The starting design is a 64-residue minibinder modelled against a ribonuclease HI family protein from Comamonas. It lays a short strand along one of the target's strands and rests its second and third helices beside a target helix. All structures and outcomes here are computed, and none has been checked by experiment.

Target sequence: MAFFMPPPRPVPSHHCCIHIDGSALPNPGPMSLGVLLQLPDGSRHALSQDLHRSGCNNEAELRALMAALQLARDLGARNLTVRTDSQVLLEQLGPPTARPTRPIARLSQLFEAARAQMQDFDELDLQWVPRHRNTEADALARTAHARAMPRP

Starting design: MFADLEFTPEERRRFRRDPGRTRAEARARLRRLVRENGPVPEVIRFLERFYNEFFGARFTRLDR

Folding the sequences together gives this model.
Amino acid sequence: MAFFMPPPRPVPSHHCCIHIDGSALPNPGPMSLGVLLQLPDGSRHALSQDLHRSGCNNEAELRALMAALQLARDLGARNLTVRTDSQVLLEQLGPPTARPTRPIARLSQLFEAARAQMQDFDELDLQWVPRHRNTEADALARTAHARAMPRP
Amino acid sequence: MFADLEFTPEERRRFRRDPGRTRAEARARLRRLVRENGPVPEVIRFLERFYNEFFGARFTRLDR
């Protein structure tokens, strides 16, 4: 039944747990992203970034994933659980299903780059989470929007 | 061991002229430091400077 949601899969203790959010505000418009990363030792790291470009929410979400993967690689992480509230990311980049996924032509090169980044890790589990379980990453993206829009 | 934890004045001048190449060179140094030392506090502080200075991003270690 659609009213009961199972709990998300547990994060293996050797994985980095990463929450991502990307948004255009307005949509389309200026894009920003937020990434919250927790290393296996429990330390937490936050990235809040204005992308200095305009696009749609789907592009912002994809660029948030790519930034998270880059940060994880910079930290030397090999095993990741990545959580997103974007159904589009899960549909385009998640495990294959019996139903074919319609490509997003305007973003096809960017999706190919993201797929190449994902293959650089030993383990990577892309999971969907509802928006209310992604509030910290959302706040990081909103803070970046606020920094990017100074108007005298 | 930790002699490479600061950006030099020359790197900062190069960033103004060629941001893309300078970011790539700084990232290579960061990855070498992480490979050699792990993500110890000194290397994490360098990563924070790298992101803040060369990406226009706010990267911060949180408590806990």

Binder R58, T60 and L62 form backbone hydrogen bonds with target S48, A46 and R44, respectively. Alongside, binder I44, L47, Y51 and F59 cover a largely nonpolar patch made of target H45, L47, L71 and L75 (both chains have a leucine at position 47). Target D74 forms salt bridges with binder R27 and R31 and a hydrogen bond with binder Y51. Each mutant is made from the baseline, the best design so far, and compared with it.

## Mutant 1: the C-terminus

Assuming R64E were built, would it beat the baseline at binding the target?

Result: Probably not; they are predicted to be even, so the baseline stays. Binder R64 has no lasting contact, whereas glutamate forms a salt bridge with target R44. A charge pair at a presumably mobile chain end may be worth little.

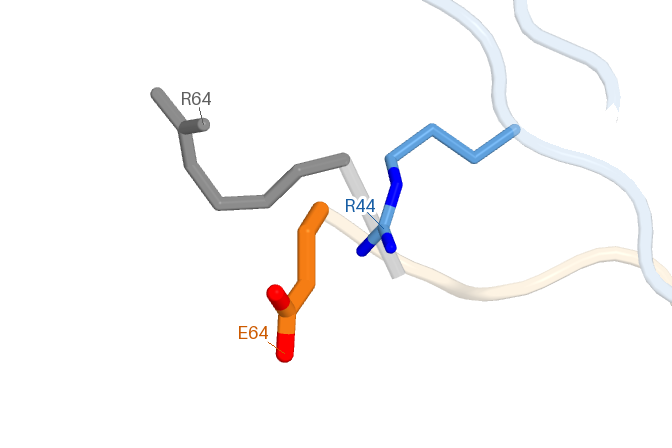
R64E near target R44, with the old side chain in gray, the new one in orange and the target's residues in blue. In every panel, a dashed line is a polar contact in that particular model; a bond that most other predictions lack is treated as absent in the text.

## Mutant 2: positions 50, 57 and 59

How does F50Y+A57L+F59G fare against the target compared with the baseline?

Result: It fares far worse in the prediction and is dropped. In the baseline, binder F50 grazes target D74, A57 rests on target Q49, and F59 covers target H45, L47 and L71. The mutant cannot be placed reliably. Glycine removes a large nonpolar side chain and makes a strand more flexible, a plausible cause, though the other substitutions may contribute.

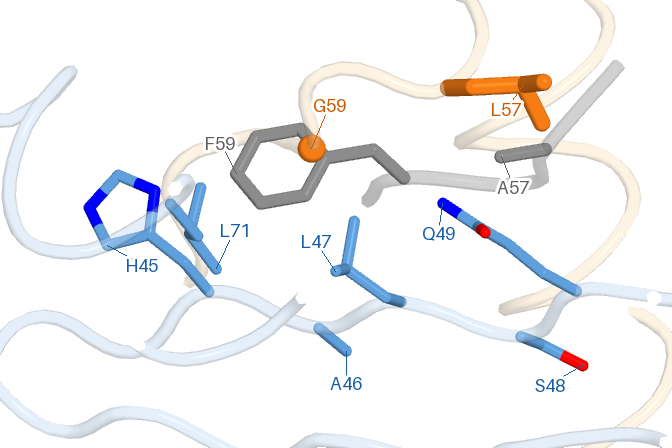
F59G and A57L with target H45, L47, Q49 and L71.

## Mutant 3: positions 34, 58 and 59

Is V34Y+R58A+F59H a good or a bad idea for binding?

Result: A bad idea; predicted binding drops sharply, and the baseline stays. No dependable bound structure emerges. Tyrosine may crowd target L75, where binder V34 sits, and histidine may be too polar for the leucines under binder F59. Alanine removes the side chain of binder R58, which lies against the similarly charged target R147. These effects cannot be separated.

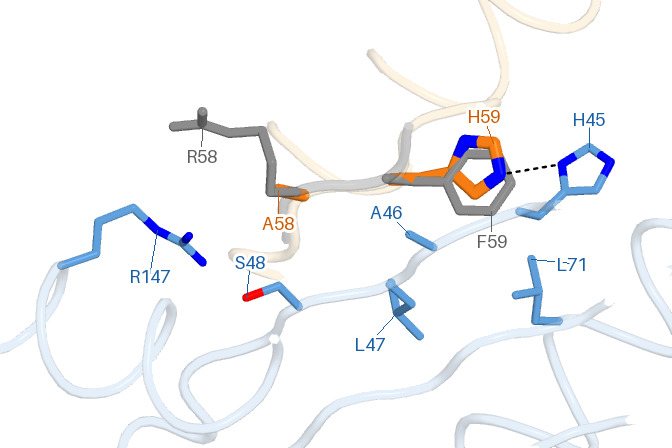
F59H and R58A with target H45, L47, S48, L71 and R147.

## Mutant 4: positions 34, 58 and 60

What does V34L+R58D+T60L do to the binder's affinity?

Result: It greatly lowers predicted affinity and is not kept. Binder V34 touches target L75, while R58 and T60 pair with the target strand; the mutant's placement is uncertain. Aspartate might seem a good partner for target R147, but it is a poor strand former, and losing the strand-friendly threonine could further weaken the pairing.

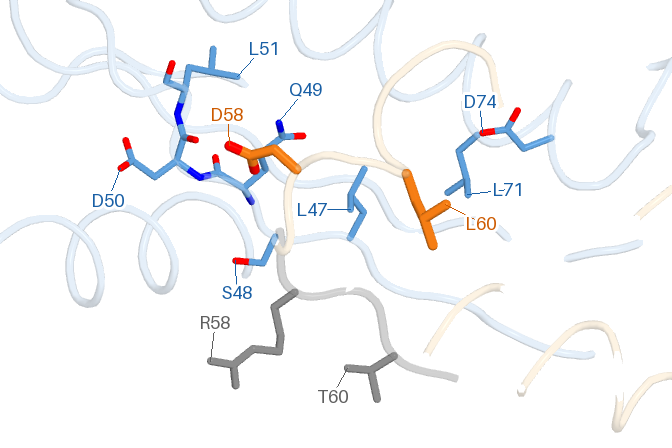
R58D and T60L, laid onto the earlier design's pose, with target L47, S48, Q49 and D50.

## Mutant 5: positions 31 and 44

Does R31D+I44S hold on to the target more tightly?

Result: Seemingly not; its modelled grip loosens, and the baseline stands. The salt bridge from binder R31 to target D74 gives way to neighbouring negative charges, and serine loses the isoleucine's contact with target H45. Binder R27 and L30 also stop packing against target D74, and V34 leaves target L75, suggesting a disturbance along the second helix.

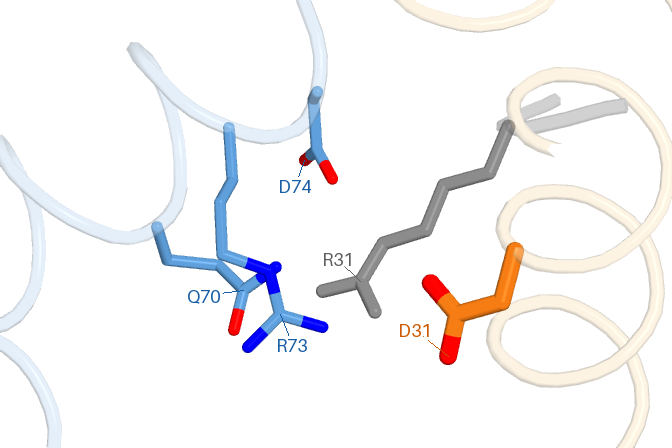
R31D with target Q70, R73 and D74.

## Mutant 6: position 55

If F55L went into the binder, would the complex be more or less stable?

Result: Far more stable, by prediction, and this becomes the baseline. Both phenylalanine and leucine only brush target Q49, so the contacts do not explain the gain. Leucine may fit the binder's own third helix better.

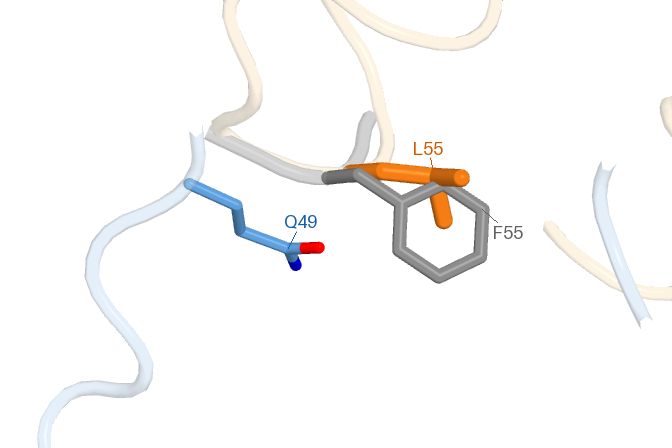
F55L with target Q49.

## Mutant 7: position 47

If L47R were built, would it outdo the baseline at binding?

Result: Probably not; it is predicted to fall far short and is discarded. Binder L47 lies against target L71, D74 and L75, and with arginine no convincing complex forms. Despite the nearby aspartate, burying a long, charged side chain among leucines is probably too costly.

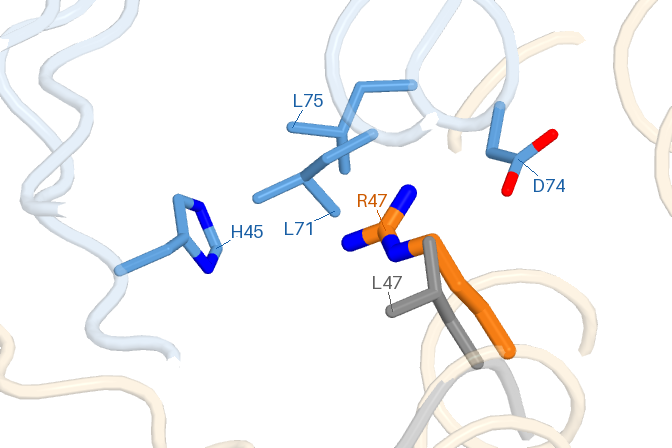
L47R with target H45, L71, D74 and L75.

## Mutant 8: positions 51, 59 and 62

How does Y51T+F59Y+L62R compare with the baseline?

Result: Its computed binding is far worse, so it is set aside. Its position on the target is unresolved. Threonine is probably too short to replace binder Y51, which covers target L47 and L71 and hydrogen-bonds to D74. F59Y brings a hydroxyl toward the same leucines, and L62R puts a positive charge where the binder meets target R44. Any of these could hurt.

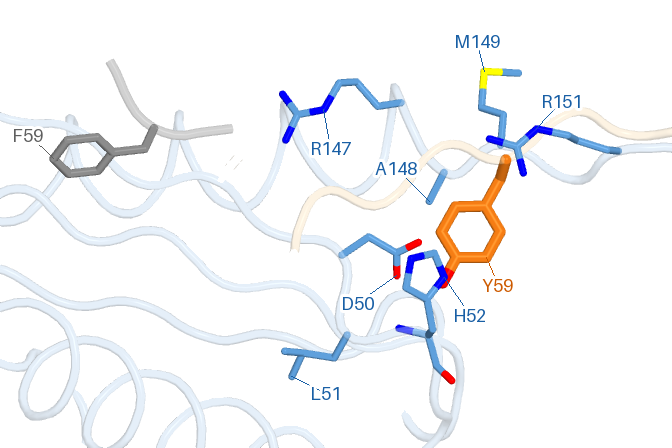
F59Y, laid onto the earlier design's pose, with target D50, L51, H52 and R147.

## Mutant 9: positions 31, 47 and 63

R31G+L47F+D63K: good idea or bad idea for binding?

Result: Bad idea; predicted binding falls steeply, and the baseline is unchanged. Glycine loses the contacts of binder R31 with target R73 and D74, and lysine loses the hydrogen bond from binder D63 to the backbone of target R44. Phenylalanine still meets target D74 and L75, but not L71. Binder L30 and V34 also lose their packing, perhaps because glycine unsettles their helix.

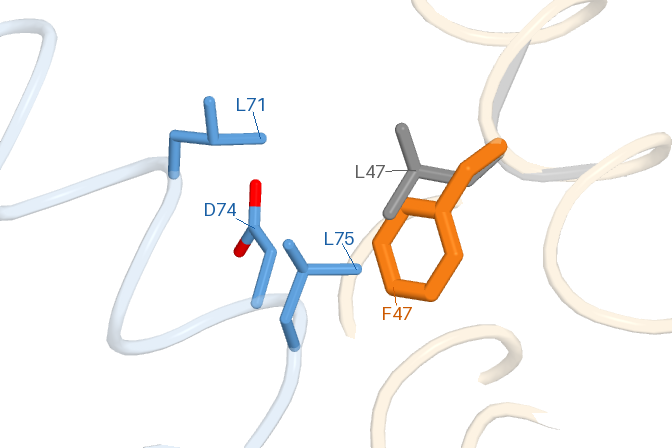
L47F with target L71, D74 and L75.

## Mutant 10: positions 47 and 59

What does L47I+F59L do to affinity for the target?

Result: It raises predicted affinity, and both substitutions join the baseline. Binder I47 only skims target D74 and L75, while L59 keeps target L47 and L71 but gives up H45. Meanwhile, binder R31 gains a hydrogen bond to target Q70. The reshaped nonpolar pair may let the helices settle more comfortably, though neither substitution can be credited alone.

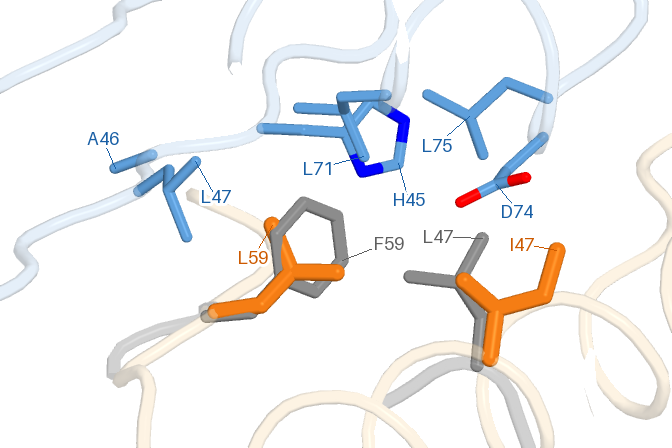
F59L and L47I with target H45, L47, L71, D74 and L75.

## Mutant 11: positions 4, 26 and 52

Does D4E+A26L+N52G grip the target more tightly?

Result: Seemingly yes, according to the prediction, and it becomes the baseline. None of these positions is in sustained contact with the target before or after. Binder R31 gains packing against target D74, which hints at an indirect effect through the binder's fold.

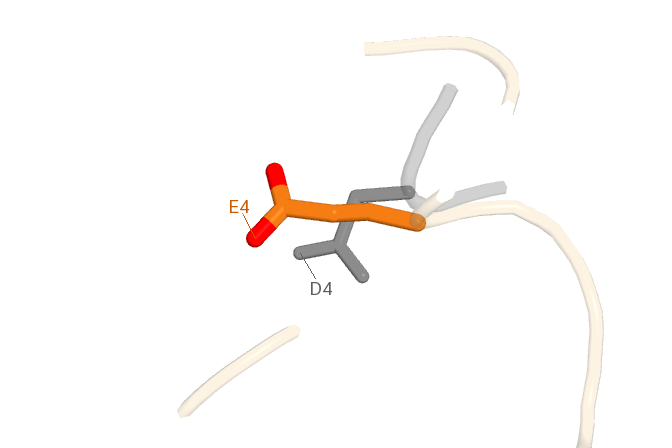
D4E, with no target residue close enough to be drawn.

## Mutant 12: positions 59 and 61

With L59F+R61P in the binder, would the complex be more or less stable?

Result: Less stable, as modelled, so the baseline stays. Binder L59 contacts target L47 and L71, whereas phenylalanine contacts H45, L71 and L75. Proline replaces the packing of binder R61 against target H45 with only glancing contact at R44 and H45. It may also distort the strand, but its share of the loss is unknown.

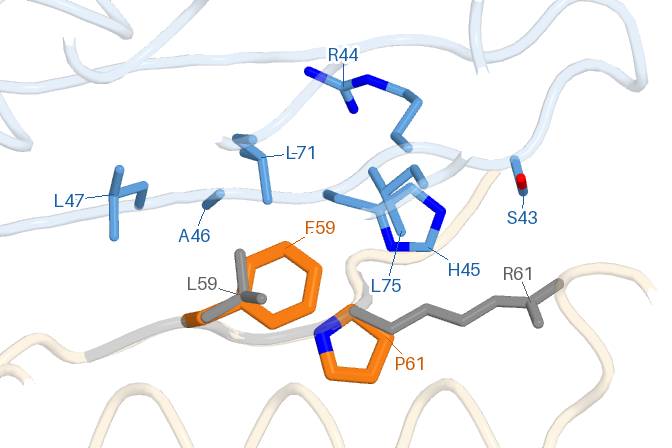
L59F and R61P with target R44, H45, L47, L71 and L75.

## Mutant 13: positions 30 and 51

Assuming L30V+Y51R were made, would it bind better than the baseline?

Result: Probably not; it is expected to fall far short and is not kept. Binder L30 and Y51 both lean on target D74, and the tyrosine also hydrogen-bonds to it while covering target L47 and L71. The mutant has no trustworthy bound arrangement. Arginine could in principle pair with the aspartate, but probably replaces the ring poorly against leucines, and valine has less reach than leucine.

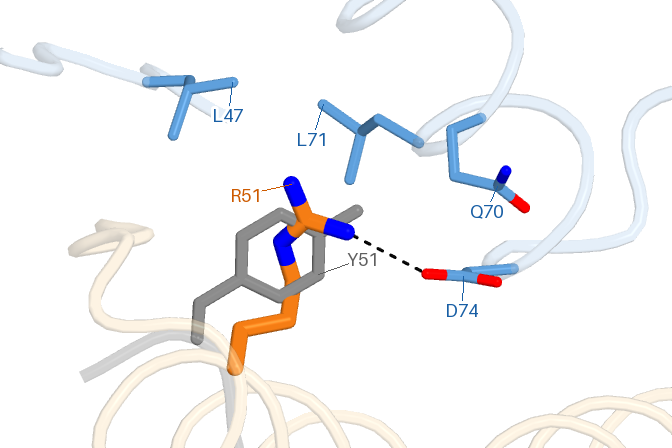
Y51R with target L47, Q70, L71 and D74.

## Mutant 14: position 27

How does R27H fare next to the baseline?

Result: It is predicted to fare worse, so arginine stays. Histidine hydrogen-bonds to target Q70 and D74 but loses the salt bridge and packing with D74. Binder R31 also loses its hydrogen bond to target Q70 and its packing against D74. A new backbone hydrogen bond between binder L55 and target Q49 does not make up the difference. Arginine's charge and reach both seem useful here.

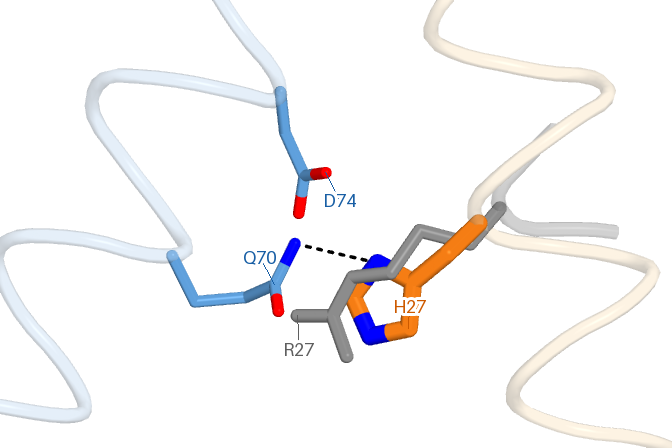
R27H with target Q70 and D74.

## Mutant 15: positions 4 and 60

Is E4D+T60V good or bad for binding?

Result: Neither, really; predicted binding holds steady, and the baseline is retained. Binder position 4 stays clear of the target, and valine keeps threonine's backbone hydrogen bond with target A46. Both side chains are beta-branched and suit strands, so the hydroxyl appears dispensable.

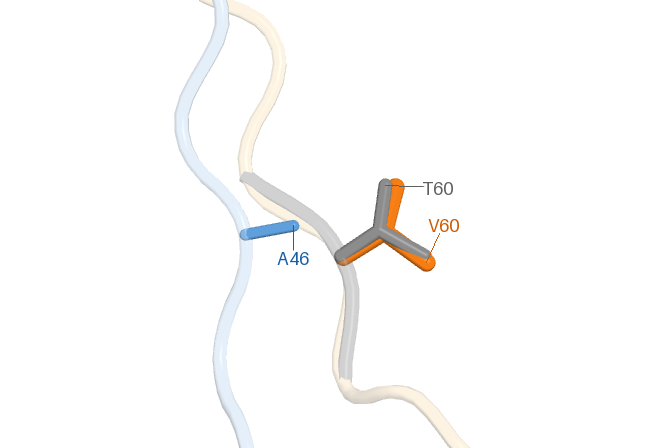
T60V with target A46.

## Mutant 16: positions 30, 44 and 61

What does L30N+I44L+R61Q do to the binder's affinity?

Result: It lowers computed affinity greatly and is dropped. Binder positions 44 and 61 still contact target H45, but asparagine hardly reaches target D74, where L30 was packed. Binder R31 also loses its hydrogen bond to target Q70 and its packing against D74. This pattern points toward L30N without isolating it.

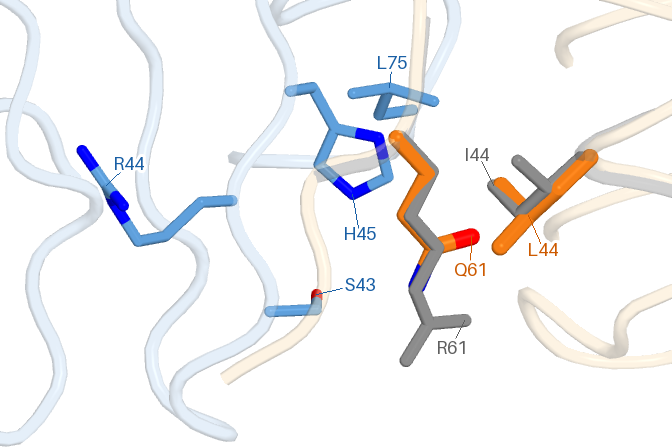
R61Q and I44L with target S43, R44, H45 and L75.

## The final design

The best design is mutant 11, which carries D4E+A26L+L47I+N52G+F55L+F59L relative to the start. It is predicted to bind far better than the starting design, and its interface is modelled with confidence.

Final sequence: MFAELEFTPEERRRFRRDPGRTRAELRARLRRLVRENGPVPEVIRFIERFYGEFLGARLTRLDR

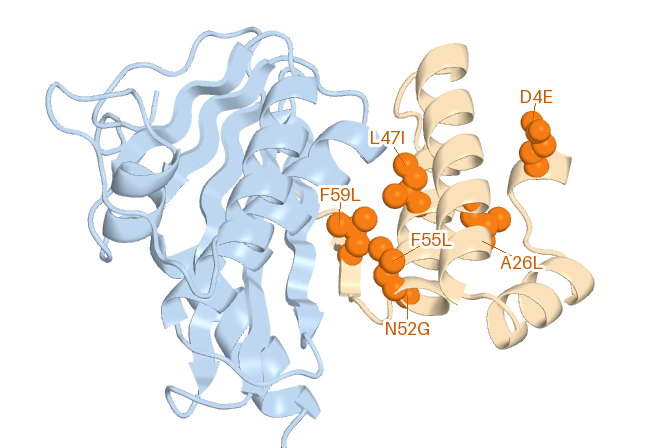
The whole final complex, with the target in pale blue, the binder in pale orange and the side chains that differ from the start as orange spheres.

## What does this target want from a binder?

The predictions favor a binder that surrounds target D74, with arginines at binder positions 27 and 31 for salt bridges, leucine at 30 for packing and tyrosine at 51 for a hydrogen bond. Of these, only R27 is tested alone.

Around target H45, L47, L71 and L75, they favor the ring of binder Y51 and medium-sized nonpolar side chains: I44, and I47 together with L59. Leucine is strongly preferred to phenylalanine at binder position 55, despite little direct contact.

They also favor intact backbone pairing from binder positions 58, 60 and 62 to target S48, A46 and R44, with threonine or valine at 60 and binder R61 resting on target H45.

The clearest things to avoid in the binder are arginine at 47 and histidine at 27. Combined substitutions argue more tentatively against aspartate or glycine at 31, shorter side chains at 30, loss of the ring at 51, and glycine, proline or aspartate in the pairing strand.